The site on this Rhodococcus MaoC-like domain-containing protein poses a problem of mixed chemistry. Its strands and an adjoining loop set arginines and aspartates among small threonines and valines. A binder has to cover that surface while compensating any charged or polar group it strips of water.

The target sequence is: MAAEIVTIASLRVGDTATRRFVVDASAVDAYADLSDDHNPIHVDAEYAASTPFGRRVAHGMLVAGYVQSALTSLVAPGGVSKSYALELHAPTFVDSVVDATMTCVEADPRTGRAHFDVKITEVDTGTVVISGQAVVAFKKSAPGG

The starting binder, an antibody Fv, is: VH: QVQLQESGPGLVKPSETLSLTCTVSGFPVNSASNHWVRQAPGKGLEWLGVIWTNGETNYNTPFTSRLTISVDTSKNQFSLKLSSVTAADTAVYYCARHGSGALAHWGQGTLVTVSS VL: EIVLTQSPDFQSVTPKEKVTITCRASQSVSYALHWYQQKPDQSPKLLIKHISKLESGIPSRFSGSGSGTDFTLTINSLEAEDAATYYCQQDSGGTSTFGQGTKLEIK

Here is the predicted structure of the unmutated complex.
């Protein structure tokens, strides 16, 4: 039972998806192994305690990656991400809870491209830790016929 | 250990403004989001709104024209003002605060009665 | 405008029974679903956060499950002290709503 294919025509400006994630120590340790990024600020609690951060910090790209789940709920199957342009504004500490939100801000049937605002917010504080934009490509509409 | 304590008048006349303060102990008031929740007698919990650490607020839709939540960092307090009250606003009012992604900390609640 | 609907509104229960309370959201709330206990004349108390994570100090007889729009709180061997009203809450998207509550009484 395949899901209905999502096309550019099924998107509306303002369509929004939000997904929540707990960024616990096991997630950070797993990402360190996956990415081979074992910077001690991420994986060594004693070292992290000695820094101005005071605690372990999640990899910025682990946290940024959570928006892909929100993307899937809006555009899959059918849409394929073409680009992400993201800015990391604040650290995400281990055991933080974050919301990853994508909002459709443009859907252009001529190009088959949809543009999304991306935002990742720490739930306890409301702090925007990551923001930016994503572009998703769809099969273009056939002109006239 | 985080403690929250509501304070304010228990009786408010119709059409006036209900004003409550929550004192936060154990953490800076602006280190997590702070919320107001109310419960009319015999009824369920109703979320009213939140003030985030940057001072921005989100309000439950029915209250957007009447509700103001604010913070005073010098007193480690946050406050609720609800204007133009009626008998329907009679409730126990709770302050609550986020911890680890949910409302982990609650005040004891204060009953506010709206009556002539 | 996410509405949470709990079932049942009221249940009279016998100690040692397994009790199940459901919460249905009008749209997906993802992981942002929590359960609270409120005993008479007391403040609400967080039981379970993010569907299934037990808050520190809460007895293991409480558990939560579900996904998307359908969620369940389970008490696996009811104790007399569990007589209370239970609320689900969602906080997706920066605002929040509570379910209408489910009252449990001991027979």
């Amino acid at each position: 039972m395949a899901a209905e294919i999502v096309t550019i025509a099924s998107l509306r400006v303002g369509d929004t998806a939000t997904r929540r994630f707990v960024v616990d120590a096991s997630a950070v340790d797993a990402y360190a192994d996956l990415s081979d990024d074992h910077n001690p600020i991420h994986v060594d609690a004693e070292y992290a305690a000695s820094t101005p951060f005071g605690r372990r910090v999640a990899h910025g790209m682990l946290v940024a990656g959570y928006v892909q789940s929100a993307l899937t709920s809006l555009v899959a199957p059918g849409g394929v991400s073409k680009s992400y342009a993201l800015e990391l504004h604040a650290p995400t500490f281990v055991d933080s809870v974050v919301d990853a939100t994508m909002t459709c801000v443009e859907a252009d049937p001529r190009t088959g491209r949809a543009h999304f605002d991306v935002k990742i917010t720490e739930v306890d504080t409301g702090t925007v830790v990551i923001s930016g934009q994503a572009v998703v490509a769809f099969k273009k509409s056939a002109p006239g016929g | 250990q985080v403690q929250l304590q509501e304070s304010g008048p228990g009786l408010v006349k119709p059409s006036e403004t209900l004003s409550l303060t929550c004192t936060v102990s154990g953490f800076p008031v602006n280190s997590a989001s702070n919320h107001w929740v109310r419960q009319a007698p015999g009824k369920g919990l109703e979320w009213l709104g939140v003030i985030w650490t940057n001072g921005e607020t989100n309000y439950n839709t029915p209250f957007t024209s009447r509700l103001t939540i604010s913070v005073d960092t010098s007193k480690n307090q946050f406050s609720l003002k609800l204007s133009s009250v009626t008998a329907a606003d009679t409730a126990v009012y709770y302050c609550a605060r986020h911890g680890s992604g949910a409302l982990a900390h609650w005040g004891q609640g204060t009953l506010v009665t709206v009556s002539s | 405008e996410i509405v949470l609907t709990q079932s049942p509104d009221f249940q009279s229960v016998t100690p040692k029974e397994k009790v199940t309370i459901t919460c249905r959201a009008s749209q997906s709330v993802s992981y942002a679903l929590h359960w609270y206990q409120q005993k008479p004349d007391q403040s609400p108390k967080l039981l379970i956060k993010h569907i299934s994570k037990l808050e520190s100090g809460i007895p293991s007889r409480f558990s939560g499950s579900g996904s998307g729009t359908d969620f369940t709180l389970t008490i696996n061997s009811l104790e007399a002290e569990d007589a209370a009203t239970y609320y689900c809450q969602q906080d997706s998207g920066g605002t929040s709503t509570f379910g209408q509550g489910t009252k449990l009484e001991i027979k």

All structures and binding outcomes here are computed, not measured. Binder residues are marked HC (heavy chain) or LC (light chain), and unmarked residues are the target's. Numbering runs sequentially along each chain, following no antibody scheme. Each mutant is made from the incumbent, the best design up to that point.

## Mutant 1: HC S33G/H98L/G99K

After HC S33G/H98L/G99K, the binder is predicted to hold the target more tightly than the starting design does, and it becomes the incumbent. HC Gly33 keeps the backbone-to-backbone hydrogen bond with target Asp124 but loses the serine's side-chain bond. HC Leu98 rests against Asp124 without the histidine's hydrogen bond, and HC Lys99, like the glycine before it, only grazes that residue. These contacts do not explain the gain.

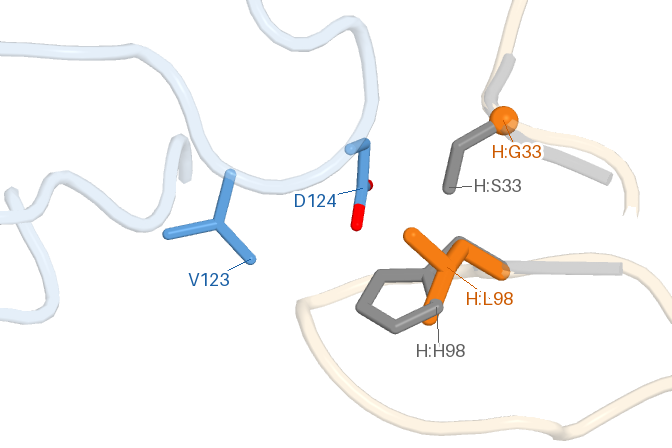
HC S33G/H98L beside target Val123 and Asp124, with old side chains gray, new ones orange and target residues blue. Only one of the repeated predictions is pictured each time, with dashes for its possible hydrogen bonds; the text counts only contacts that most of the models share.

## Mutant 2: HC G33P/S100G and LC D91Y

Against the incumbent, the mutant combining HC G33P/S100G and LC D91Y loses heavily on predicted affinity. It cannot be placed reliably, so its contacts are unknown. In the incumbent, HC Gly33 and HC Ser100 bond to Asp124 through their backbones, and LC Asp91 forms a salt bridge with Arg20. Proline lacks an amide hydrogen and tyrosine lacks the charge, so both are plausible causes, but no mutation is isolated.

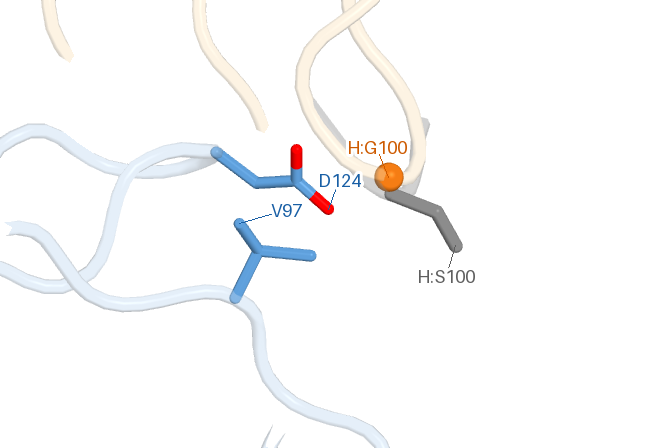
HC S100G with target Val97 and Asp124, the mutant overlaid on the incumbent's pose.

## Mutant 3: HC W52Y

The modelled affinity of HC W52Y is about the same as the incumbent's, and the tryptophan stays. Tyrosine covers Thr125 and Gly126 as tryptophan does, while HC Leu98 picks up a contact with Val123. A smaller ring appears sufficient for this stretch of the target loop.

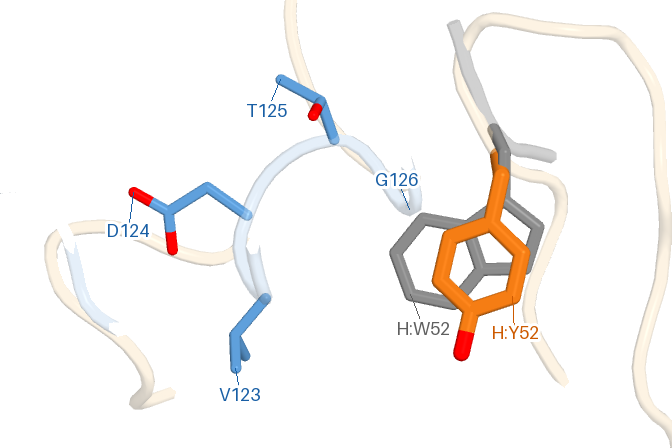
HC W52Y with target Val123, Asp124, Thr125 and Gly126.

## Mutant 4: HC L98H

Given HC L98H, the mutant is expected to surpass the incumbent in binding, and it takes over. The restored histidine lies against Asp124 as leucine does and also hydrogen-bonds to it, which probably suits a carboxylate better than bare hydrocarbon. The first mutant's gain therefore seems to come from HC S33G/G99K, though the share of each is unknown.

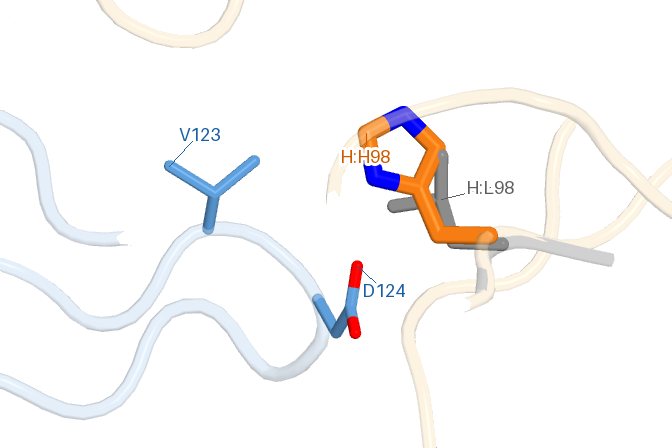
HC L98H with target Val123 and Asp124.

## Mutant 5: HC W52A/S100N and LC H50Q

Together, HC W52A/S100N and LC H50Q are predicted to leave the binder less tightly bound, and all are dropped. HC Ala52 hardly reaches Thr125 and Gly126, whereas HC Asn100 preserves the backbone bond to Asp124. LC Gln50 still hydrogen-bonds to Arg20 but shifts from Val97 to Val22, which LC Tyr31 no longer touches. The missing tryptophan ring is a likely cost, although the other mutations may contribute.

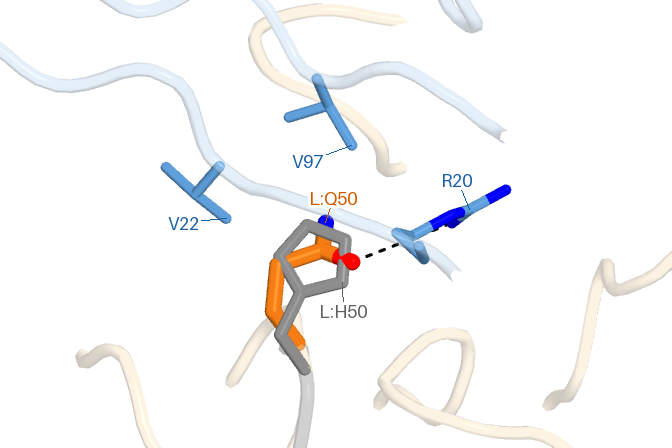
LC H50Q with target Arg20, Val22 and Val97.

## Mutant 6: HC A32L and LC S30K/Y31G

After HC A32L and LC S30K/Y31G, the modelled hold on the target is looser, so the incumbent stands. HC position 32 stays at the margin of Asp124 and Thr125. LC Lys30 still meets Arg19 but loses serine's hydrogen bond to the Arg20 backbone, and LC Gly31 gives up tyrosine's packing against Arg20 and Val22. Either light-chain loss could account for the decline.

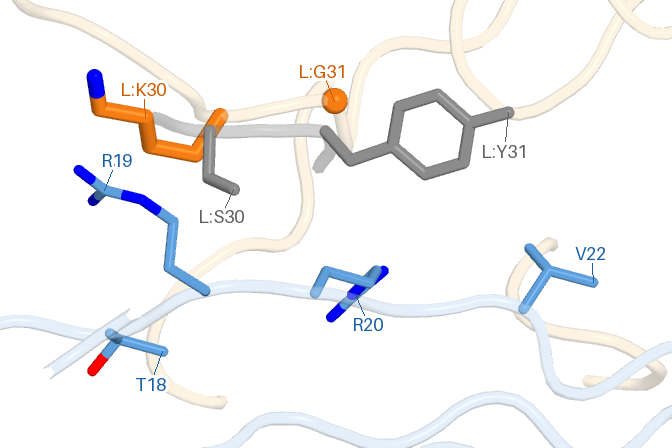
LC S30K/Y31G with target Thr18, Arg19, Arg20 and Val22.

## Mutant 7: HC S31A

Against the incumbent, HC S31A ties on predicted affinity and is not kept. Serine and alanine both merely brush Thr125, so the hydroxyl probably adds little. Elsewhere, the bond from LC Ser30 to the Arg20 backbone and the contact of LC Tyr31 with Val22 disappear without evident cost.

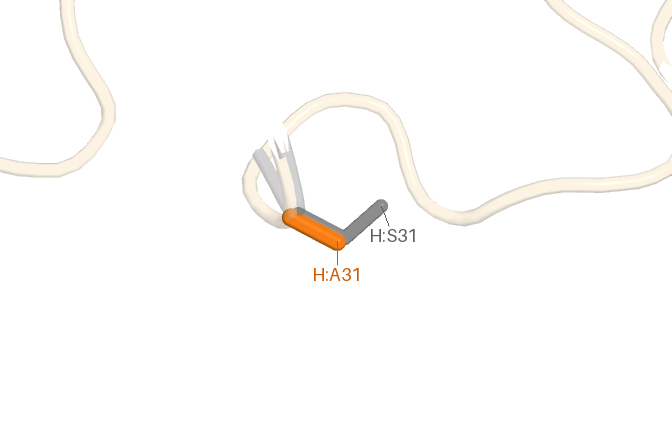
HC S31A, with no target residue near enough to draw.

## Mutant 8: LC A32Y

The computed affinity of LC A32Y is far lower than the incumbent's, so alanine remains. LC Ala32 sits directly against Arg20, and the mutant yields no trustworthy structure for comparison. The likely reading is that a phenol ring cannot fit where a methyl group meets the arginine.

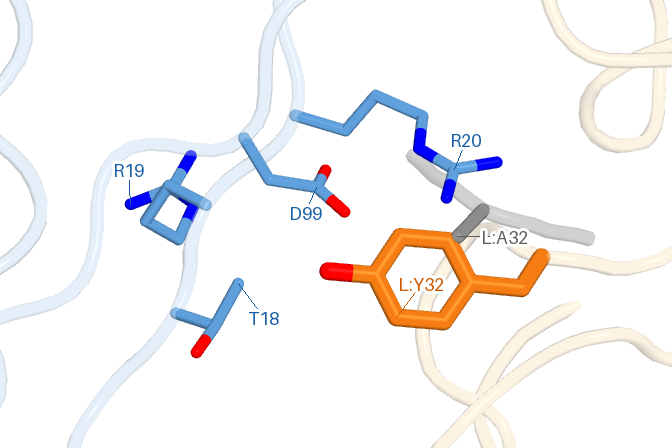
LC A32Y with target Thr18, Arg19, Arg20 and Asp99.

## Mutant 9: LC S92L

With LC S92L, the mutant is expected to bind better than the incumbent, and replaces it. Serine scarcely reaches Thr18 or Asp99, whereas leucine settles against Thr18. The larger nonpolar side chain probably buries strand surface that serine leaves open.

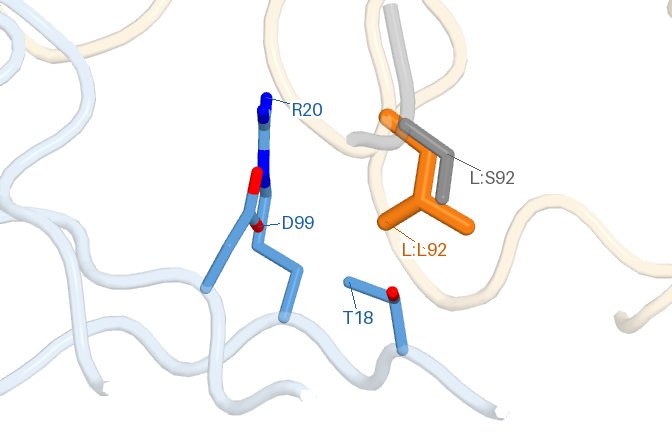
LC S92L with target Thr18, Arg20 and Asp99.

## Mutant 10: LC L92T

LC L92T is predicted to leave binding less tight, and leucine is retained. Threonine also contacts Thr18, but offers less hydrocarbon. Two hydrogen bonds vanish, from LC Ser30 to the Arg20 backbone and from the LC Gly93 backbone to target Asp99. Arg20 gains a bond from the HC Gly101 backbone and packing from LC His50, apparently too little to compensate.

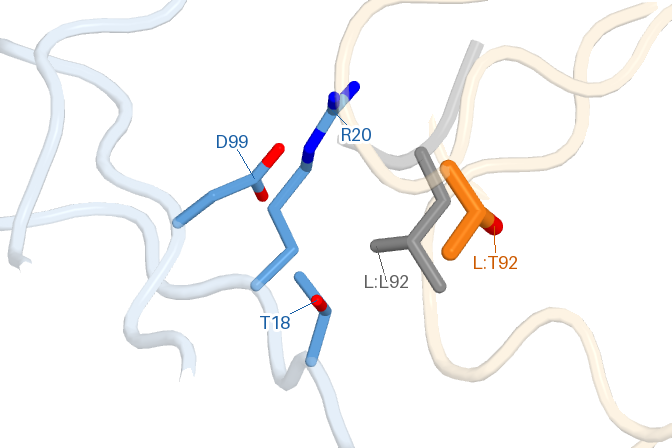
LC L92T with target Thr18, Arg20 and Asp99.

## Mutant 11: LC Y31I

After LC Y31I, the binder grips the target more tightly in the prediction and becomes the incumbent. Isoleucine lies against Arg20 as tyrosine does, and LC His50 now packs there too. A compact aliphatic group may fit the arginine's methylene stem better than a ring does.

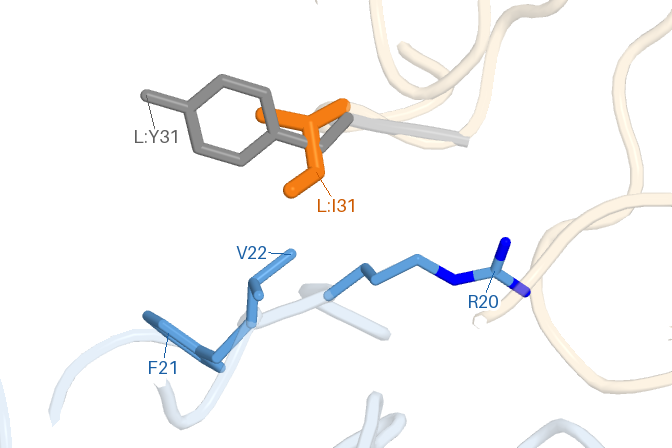
LC Y31I with target Arg20, Phe21 and Val22.

## Mutant 12: LC S30M

Against the incumbent, LC S30M loses on computed affinity and is set aside. Methionine keeps the Arg19 contact but, like lysine earlier, lacks the hydrogen bond to the Arg20 backbone. LC His50 also stops packing against Arg20. A small hydroxyl seems to suit this spot, though the bond alone may not explain why, since mutant 7 loses it and still ties.

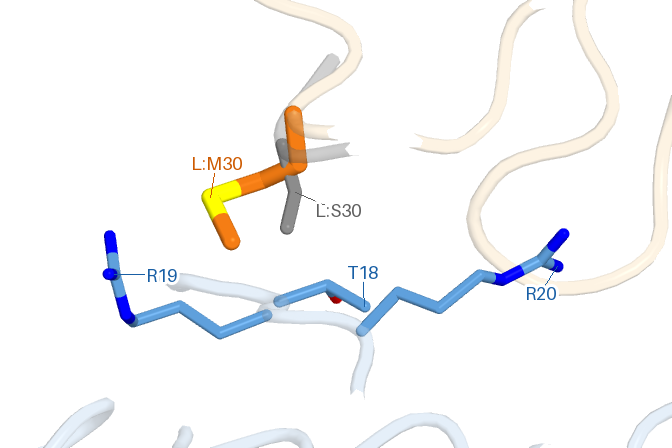
LC S30M with target Thr18, Arg19 and Arg20.

## Mutant 13: HC W52F

The predicted affinity of HC W52F is much the same as the incumbent's, so tryptophan again stays. Phenylalanine maintains the packing over Thr125 and Gly126. With tyrosine also tying, a flat ring face seems to matter more than the ring's size or polar atoms.

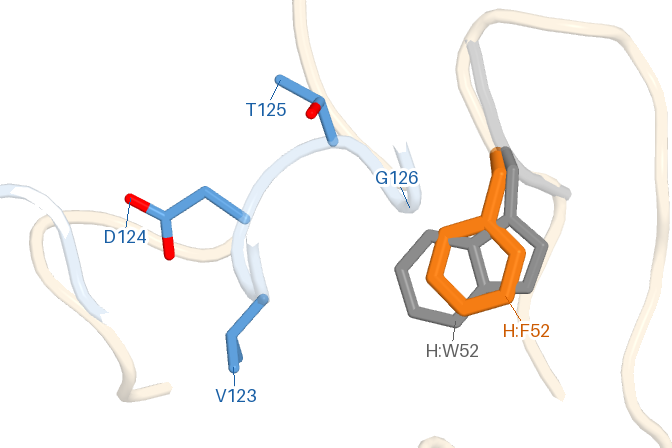
HC W52F with target Val123, Asp124, Thr125 and Gly126.

## Mutant 14: LC L92Q

Given LC L92Q, the mutant is expected to fall short of the incumbent in binding, and it is not adopted. Glutamine reaches Thr18 just as leucine does, so contact alone does not explain the difference. Serine, threonine and glutamine all trail leucine, which suggests a preference for nonpolar bulk.

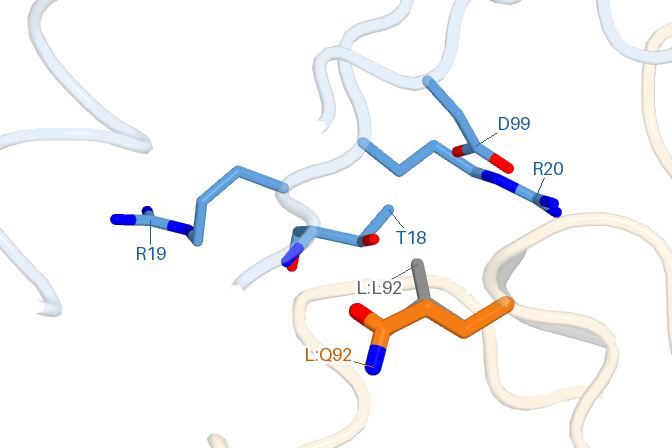
LC L92Q with target Thr18, Arg19, Arg20 and Asp99.

## The resulting design

The best design is mutant 11, which differs from the start by HC S33G/G99K and LC Y31I/S92L. It is predicted to bind far better than the start, with a confidently modelled interface.

Its sequence is: VH: QVQLQESGPGLVKPSETLSLTCTVSGFPVNSAGNHWVRQAPGKGLEWLGVIWTNGETNYNTPFTSRLTISVDTSKNQFSLKLSSVTAADTAVYYCARHKSGALAHWGQGTLVTVSS VL: EIVLTQSPDFQSVTPKEKVTITCRASQSVSIALHWYQQKPDQSPKLLIKHISKLESGIPSRFSGSGSGTDFTLTINSLEAEDAATYYCQQDLGGTSTFGQGTKLEIK

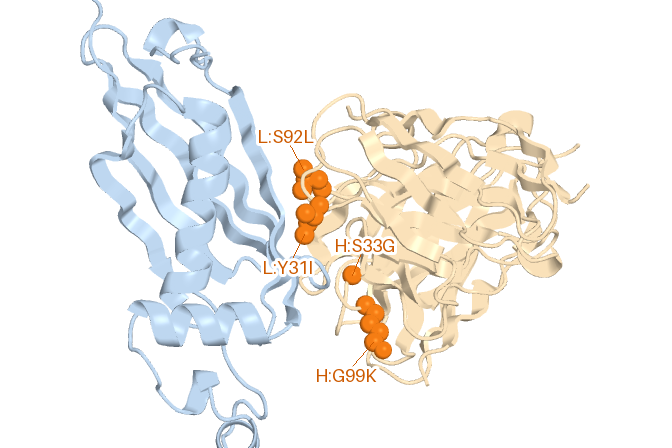
The whole final complex, target pale blue and binder pale orange, with side chains that differ from the start as orange spheres.

The predictions favor a binder organized around target Asp124 and Arg20. Asp124 takes backbone hydrogen bonds from HC Gly33, HC Ser100 and HC Gly101, and histidine serves it better than leucine at HC position 98. Next to it, HC Thr53 bonds to the Thr125 backbone, and tryptophan, tyrosine or phenylalanine at HC position 52 covers Thr125 and Gly126.

Arg20 takes a salt bridge from LC Asp91 and a hydrogen bond from LC His50. Around it, the predictions favor the small polar LC Ser30, the aliphatic LC Ile31 and the very small LC Ala32, with the nonpolar LC Leu92 on Thr18. They argue against a bulky ring at LC position 32, long side chains at LC position 30 and polar ones at LC position 92. On the weaker evidence of combined mutations, they also discourage proline at HC position 33 and removing either the ring at HC position 52 or the charge at LC position 91.